Scientist: The starting design is a 74-residue minibinder, and its target is a GlxA family transcriptional regulator with an amidase domain, from Pseudomonadota.

The target sequence, possibly one domain of the protein, is: MSRRTFTRHFQKATGMTVVAWLVSERLRQGRELLETTSLSVEAIAERIGFHTATSFRQHFKQHHRVSPRDWRKTFGETA

The binder starts as: SRRLRANLQTLKDFLQFGEDNAGNPELRELAITILRMFARFLKRKLAASAEGRKMLKEKDRVERKARAFIRRYQ

This is the structural model for those sequences.
């Protein structure tokens, strides 16, 4: 099965492209880590598979409308 | 539900894609990444409803095979 055939089947099954889905799942995992740990934003980005903390911050803010730091401040267990 | 069934079949399809392409490092790594993340996603979705919870046993069987595949290539 080629990469293109695989991505087509993925989109049919999930309603999302592979890339969009992976980003969405990484952001969800990042949100969970922000809420339940004291890991730095940099450490979270690395753990969940973002190339840089800058990319993680950008995608997180685009998706959740607030920065990771502000999310933790509002919803973190230590807040 | 039809959506939950389709998602379980999608996990099976990802495992088959990984096995079919294990000799290609780029496709193998893509499959491993997706298998890890999609199994967690599917567990979350199945646990959220009574119908989905009935499917967890089948999901766990497929996930066990997926973890064996991943372990082979780490």
């Amino acid at each position: 099965m080629s990469r293109r055939t695989f991505t087509r089947h993925f989109q049919k099954a999930t309603g999302m492209t592979v890339v969009a889905w992976l980003v969405s799942e990484r952001l969800r995992q990042g949100r969970e880590l922000l809420e339940t740990t004291s890991l730095s934003v940099e450490a979270i980005a690395e753990r969940i598979g973002f190339h840089t903390a800058t990319s993680f911050r950008q995608h997180f803010k685009q998706h959740h409308r607030v920065s990771p730091r502000d999310w933790r401040k509002t919803f973190g267990e230590t807040a | 539900s039809r959506r939950l069934r389709a998602n379980l079949q999608t996990l099976k399809d990802f495992l088959q894609f990984g096995e079919d392409n294990a000799g290609n490092p780029e496709l193998r790594e893509l499959a491993i990444t997706i298998l890890r993340m999609f199994a967690r996603f599917l567990k979350r979705k199945l646990a959220a409803s009574a119908e989905g919870r009935k499917m967890l046993k089948e999901k766990d069987r497929v996930e066990r095979k997926a973890r064996a595949f991943i372990r082979r290539y780490q």

How does it sit?

Colleague: Every structure and binding outcome we discuss is a computational prediction, with no measurement behind it. Two binder helices face the target. On the first, Phe14 and Phe17 rest against target Phe6, and Asn21 hydrogen-bonds to the backbone of target Met1. On the second, Ile34 meets target Val18 and Leu22, while Met37, Phe38 and Phe41 gather around target Trp21. Further along, binder Arg44 forms a salt bridge with target Glu25.

Scientist: What happens with glutamate in place of Asn21?

Colleague: The modelled interface deteriorates. Asparagine can donate a hydrogen bond to the backbone of target Met1, whereas charged glutamate can only accept one. That may matter, but this candidate has no reliable pose to inspect. The starting design stays as the parent, the one we build on.

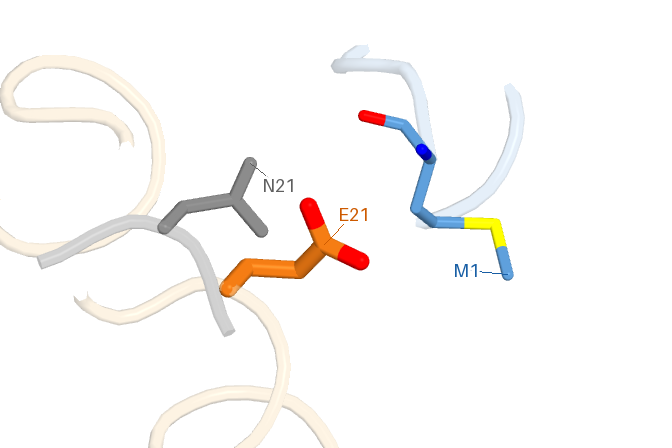
Glutamate in place of binder Asn21 near target Met1, with the old side chain gray, the new one orange and the target residue blue. Throughout, dashed lines are the polar contacts of just the one model drawn; the text follows the consensus of the predictions, so the two can differ.

Scientist: How about valine in place of Phe14, alanine in place of Phe17 and lysine in place of Asn21?

Colleague: Together they are predicted to be damaging. They remove two rings that meet target Phe6, along with the amide that bonds to target Met1. The binder's placement becomes uncertain, and no single edit can take the blame.

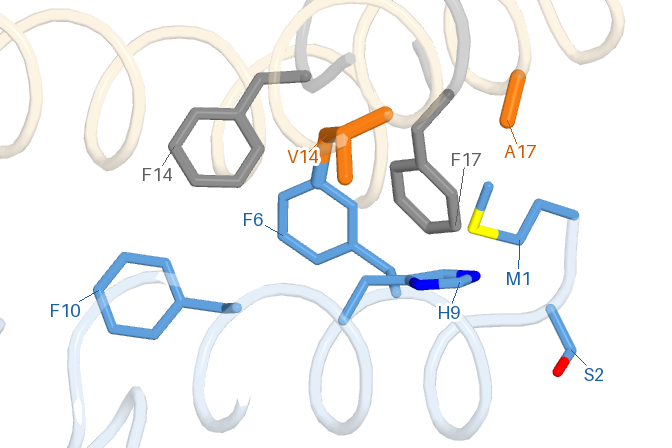
Alanine in place of binder Phe17 and valine in place of Phe14, near target Ser2, Phe6 and Phe10.

Scientist: On the second helix, what about isoleucine in place of Glu26, alanine in place of Phe38 and tyrosine in place of Phe41?

Colleague: This candidate is expected to be a weaker binder. In the parent, Glu26 has no lasting contact, Phe38 lies against target Phe10 and Trp21, and Phe41 meets target Trp21 and Glu25. Losing the Phe38 ring could leave a hollow, though with combined edits and no dependable pose, that is only an inference.

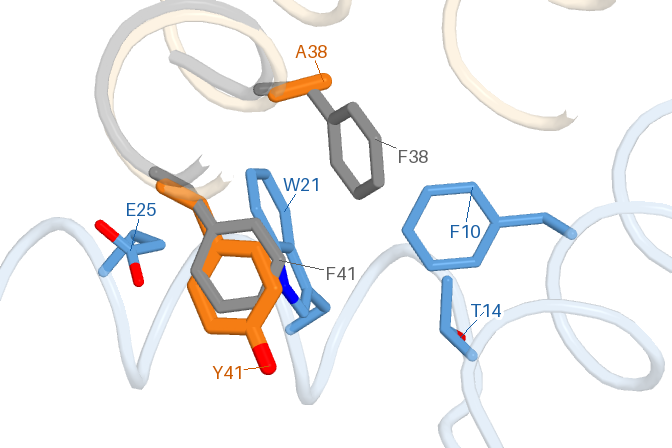
Tyrosine in place of binder Phe41 and alanine in place of Phe38, overlaid on the parent's pose near target Phe10, Trp21 and Glu25.

Scientist: And leucine in place of Asn21?

Colleague: That is expected to reduce affinity. Leucine is close to asparagine in size, but its side chain cannot hydrogen-bond to target Met1. The pose is unresolved, so I can only suggest that the amide matters more than the bulk.

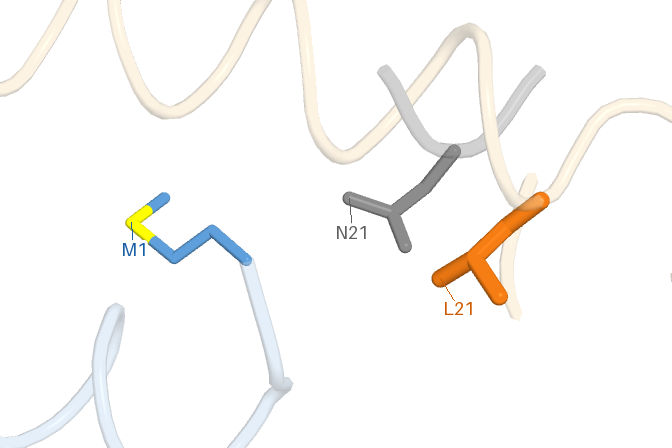
Leucine in place of binder Asn21, beside target Met1.

Scientist: What does leucine in place of Asn7 do, early in the first helix?

Colleague: The modelled interface improves. Asparagine only grazes target Ala13, while leucine settles against it, plausibly because a nonpolar side chain suits alanine's methyl group. The binder's Arg3 also gains a hydrogen bond to that alanine's backbone. This candidate becomes the parent.

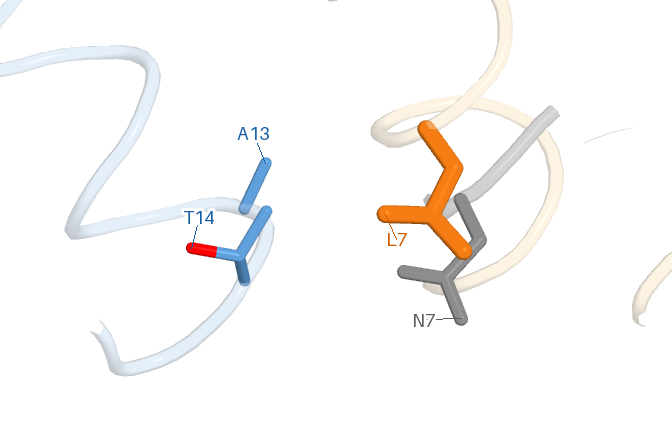
Leucine in place of binder Asn7, beside target Ala13 and Thr14.

Scientist: What about proline in place of Asp20?

Colleague: It is predicted to be tolerated, with no real gain, so the parent stays. Asp20 hydrogen-bonds to the backbone of target Met1, and proline hardly reaches that residue. The bond seems dispensable, and proline's tendency to disrupt helices carries no evident cost here.

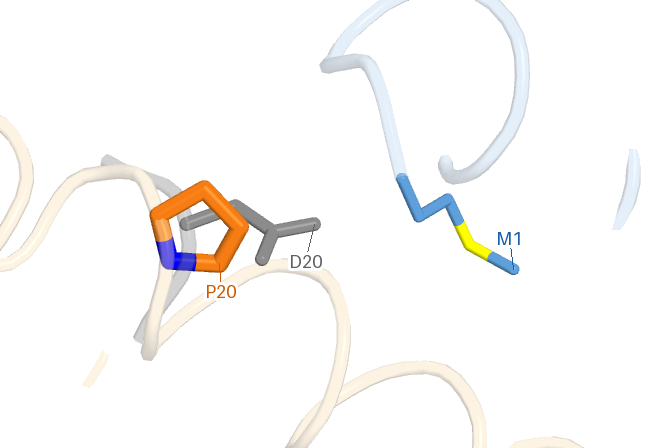
Proline in place of binder Asp20, beside target Met1.

Scientist: Suppose the second helix gets lysine in place of Glu26, aspartate in place of Leu27 and valine in place of Ile34?

Colleague: The combination is expected to enhance affinity. Where Leu27 merely brushes target Arg3, aspartate makes a salt bridge with it, and Lys26 just reaches the same arginine. The smaller Val34 keeps target Leu22 but gives up Val18. Elsewhere, binder Asn21 picks up its bond to target Met1 again, binder Arg3 and Leu7 lose their hold on target Ala13, and binder Phe41 leaves target Glu25. The salt bridge is an appealing explanation, but its effect isn't isolated. All three edits pass into the new parent.

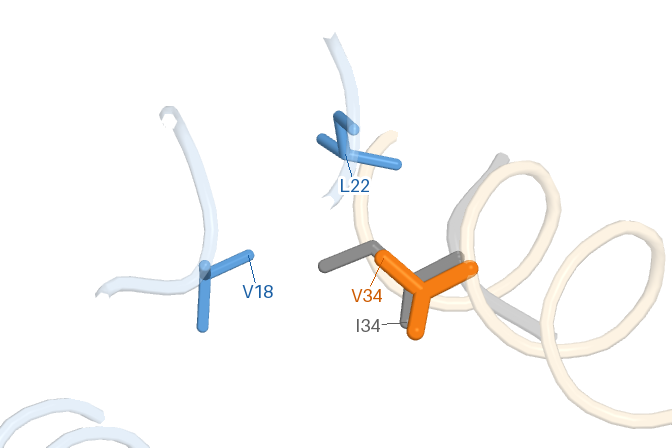
Valine in place of binder Ile34, beside target Val18 and Leu22.

Scientist: How does threonine in place of Asp13 fare?

Colleague: Predicted binding is about the same. This first-helix position keeps its contact with target Met1 and adds Phe6, while binder Phe38 reaches target Thr14. The extra contacts bring no clear benefit, and the edit is left behind.

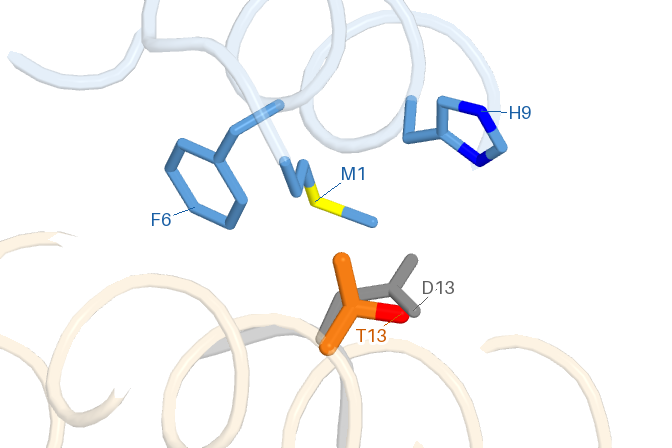
Threonine in place of binder Asp13, near target Met1, Phe6 and His9.

Scientist: And valine in place of Met37?

Colleague: That is predicted to be harmful. Methionine stretches across target Trp21, Leu22, Glu25 and Arg26. Valine retains the first three but falls short of Arg26. A long, flexible chain probably fits this helical surface better than a short, branched one, so Met37 stays.

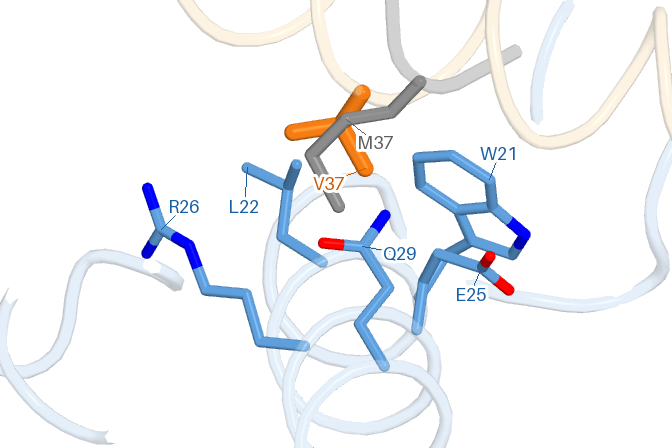
Valine in place of binder Met37, near target Trp21, Leu22, Glu25 and Arg26.

Scientist: What comes of glutamate in place of Gln16?

Colleague: It is predicted to be harmless, without being helpful. Glutamate lies more fully against target Met1 than glutamine does, but closer contact from this first-helix position appears to count for little. The parent is unchanged.

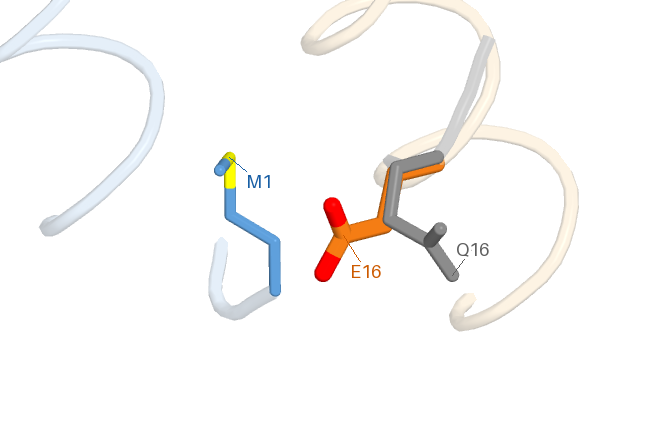
Glutamate in place of binder Gln16, beside target Met1.

Scientist: What about phenylalanine in place of Asn21?

Colleague: The modelled interface deteriorates sharply, and no trustworthy pose emerges. The ring cannot reproduce asparagine's hydrogen bond to target Met1 and may also crowd it. With glutamate and leucine also unfavorable, the position seems to need a small polar group.

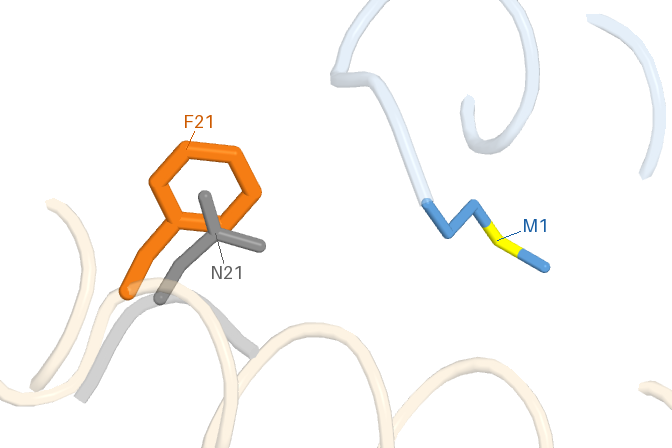
Phenylalanine in place of binder Asn21, beside target Met1.

Scientist: And tyrosine in place of Arg44?

Colleague: We expect a weaker binder. Arg44 pairs with target Glu25 while lying against the similarly charged target Arg28. Tyrosine removes that possible repulsion, but loses the salt bridge and scarcely meets Arg28. Binder Arg40 gains contact with target Gln29 and a salt bridge to target Glu32, apparently too little to compensate.

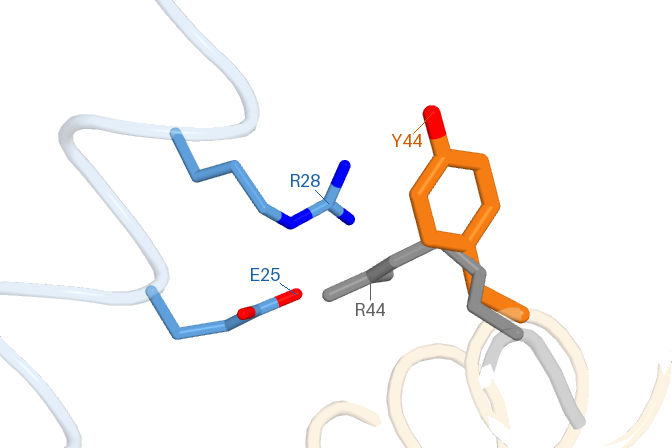
Tyrosine in place of binder Arg44, near target Glu25 and Arg28.

Scientist: What does glutamate in place of Asp27 do?

Colleague: The modelled interface holds about level. Glutamate preserves the salt bridge to target Arg3 and also rests against it, suggesting that either acid's length will serve. Meanwhile, target Phe6 gains contact with binder Asp13 and loses it with binder Phe17. The parent keeps aspartate.

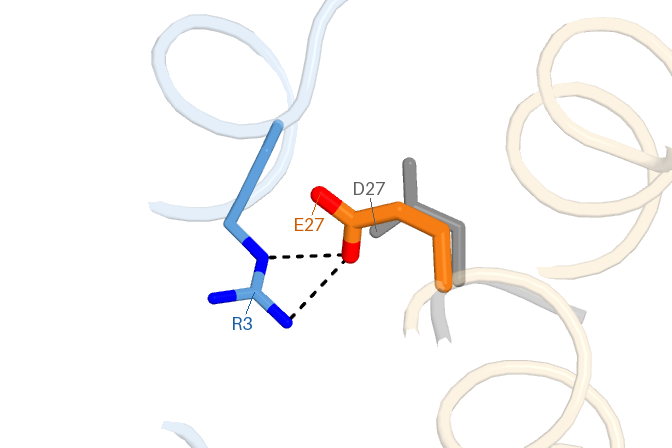
Glutamate in place of binder Asp27, beside target Arg3.

Scientist: How about valine in place of Asp13, isoleucine in place of Phe17 and leucine in place of Met37?

Colleague: That set is predicted to be severely damaging. In the parent, Asp13 touches target Met1, Phe17 covers target Ser2, Arg3 and Phe6, and Met37 spans the patch around target Trp21. Branched replacements may fit these surfaces poorly, but the candidate cannot be placed with confidence, and the edits' effects can't be separated.

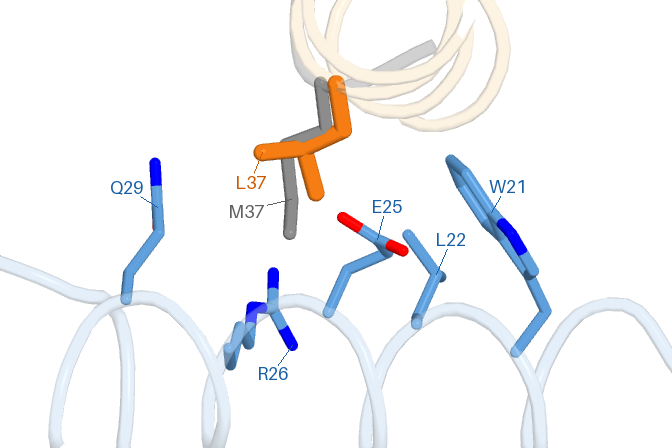
Leucine in place of binder Met37, near target Trp21, Leu22, Glu25 and Arg26.

Scientist: And alanine in place of Phe14?

Colleague: This candidate is expected to be a much stronger binder. Phenylalanine contacts target Phe6 and Phe10, and alanine keeps only Phe6. However, binder Asp13 now meets target Phe6, binder Thr33 meets target Leu22, and binder Phe38 meets target Thr14. Removing the ring may let both helices sit more snugly. The earlier candidate with valine here also altered Phe17 and Asn21, which could have masked any benefit. Alanine joins the parent.

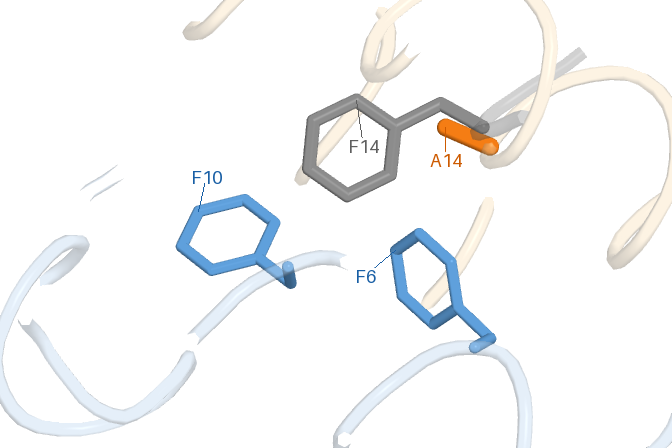
Alanine in place of binder Phe14, beside target Phe6 and Phe10.

Scientist: What about threonine in place of Ala14?

Colleague: It is predicted to be tolerated, with essentially no change. Threonine still touches target Phe6, although binder Asp13 no longer does. There seems to be room for a slightly larger side chain, but alanine stays.

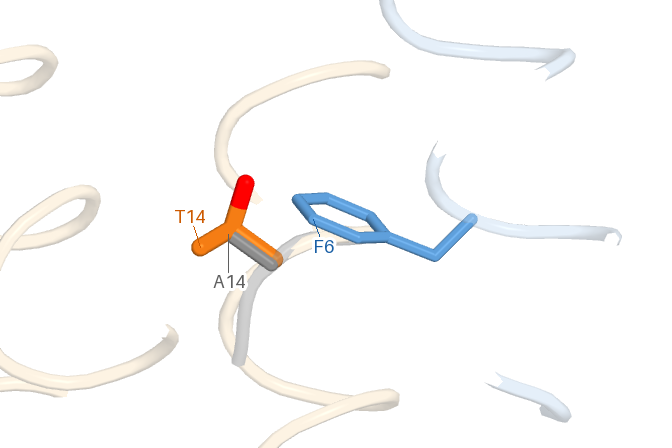
Threonine in place of binder Ala14, beside target Phe6.

Scientist: What happens with aspartate in place of Leu30, isoleucine in place of Met37 and isoleucine in place of Phe38?

Colleague: They are expected to reduce affinity greatly. Leu30 only skims target Arg3, Val18 and Leu22, and aspartate gains a salt bridge to that arginine, though binder Lys26 now brings a positive charge close to it. Position 37 loses target Leu22 and Arg26, and position 38 loses target Phe10 and Thr14. Binder Phe41 also parts from target Trp21, and binder Arg44 loses its bridge to target Glu25. The second helix's lost packing probably outweighs the new charge pair, though each edit's share is unknown.

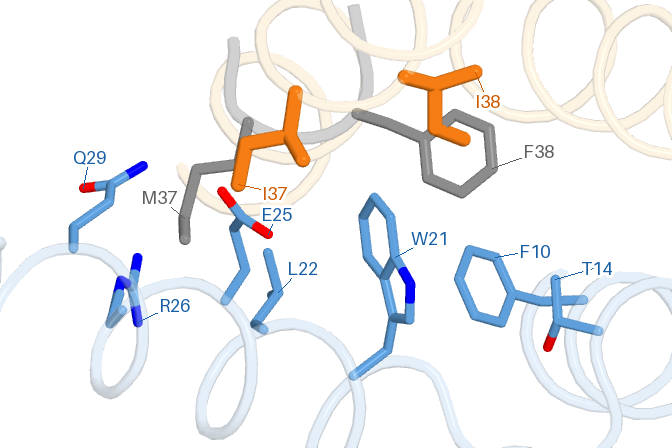
Isoleucine in place of both binder Met37 and Phe38, near target Phe10, Thr14, Trp21, Leu22 and Arg26.

Scientist: Which design comes out best overall?

Colleague: The one with leucine in place of Asn7, alanine in place of Phe14, lysine in place of Glu26, aspartate in place of Leu27 and valine in place of Ile34. Its interface is confidently modelled, and it is expected to be a far stronger binder than the starting design.

Its sequence is: SRRLRALLQTLKDALQFGEDNAGNPKDRELAITVLRMFARFLKRKLAASAEGRKMLKEKDRVERKARAFIRRYQ

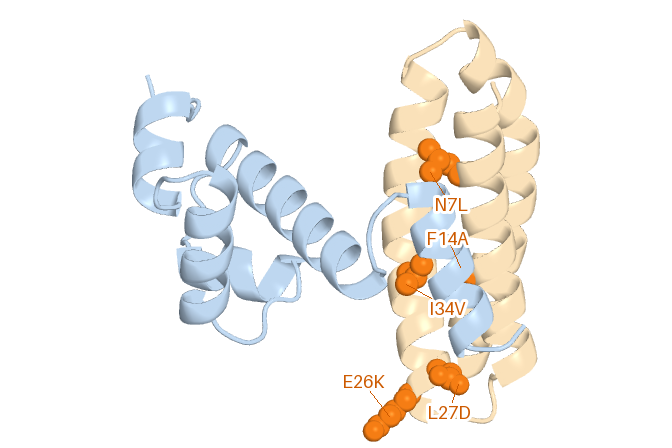
The whole final complex, with the target pale blue, the binder pale orange and side chains that differ from the start as orange spheres.

Scientist: So what does this target want from a binder?

Colleague: The predictions favor a nonpolar center on the binder's second helix: a long, flexible Met37 and aromatic Phe38 and Phe41 around target Trp21, with binder Thr33 and Val34 against target Leu22. On the first helix, they favor a small residue at position 14, alanine or threonine, facing target Phe6 alongside binder Phe17. Support for those three binder rings is less direct, since they change only in combined edits. Leucine is favored at binder position 7, although its packing against target Ala13 doesn't persist.

Around that center, the predictions favor specific polar partners: binder Asn21 for the backbone of target Met1, either acid at binder position 27 for target Arg3, and binder Arg44 for target Glu25. Binder positions 13, 16 and 20 appear more forgiving. The things to avoid are a bulky ring at 14, replacing Asn21 or Arg44, and branched substitutes for Met37. Added contacts alone are a poor guide, since several leave predicted binding unchanged while trimming one side chain improves it greatly.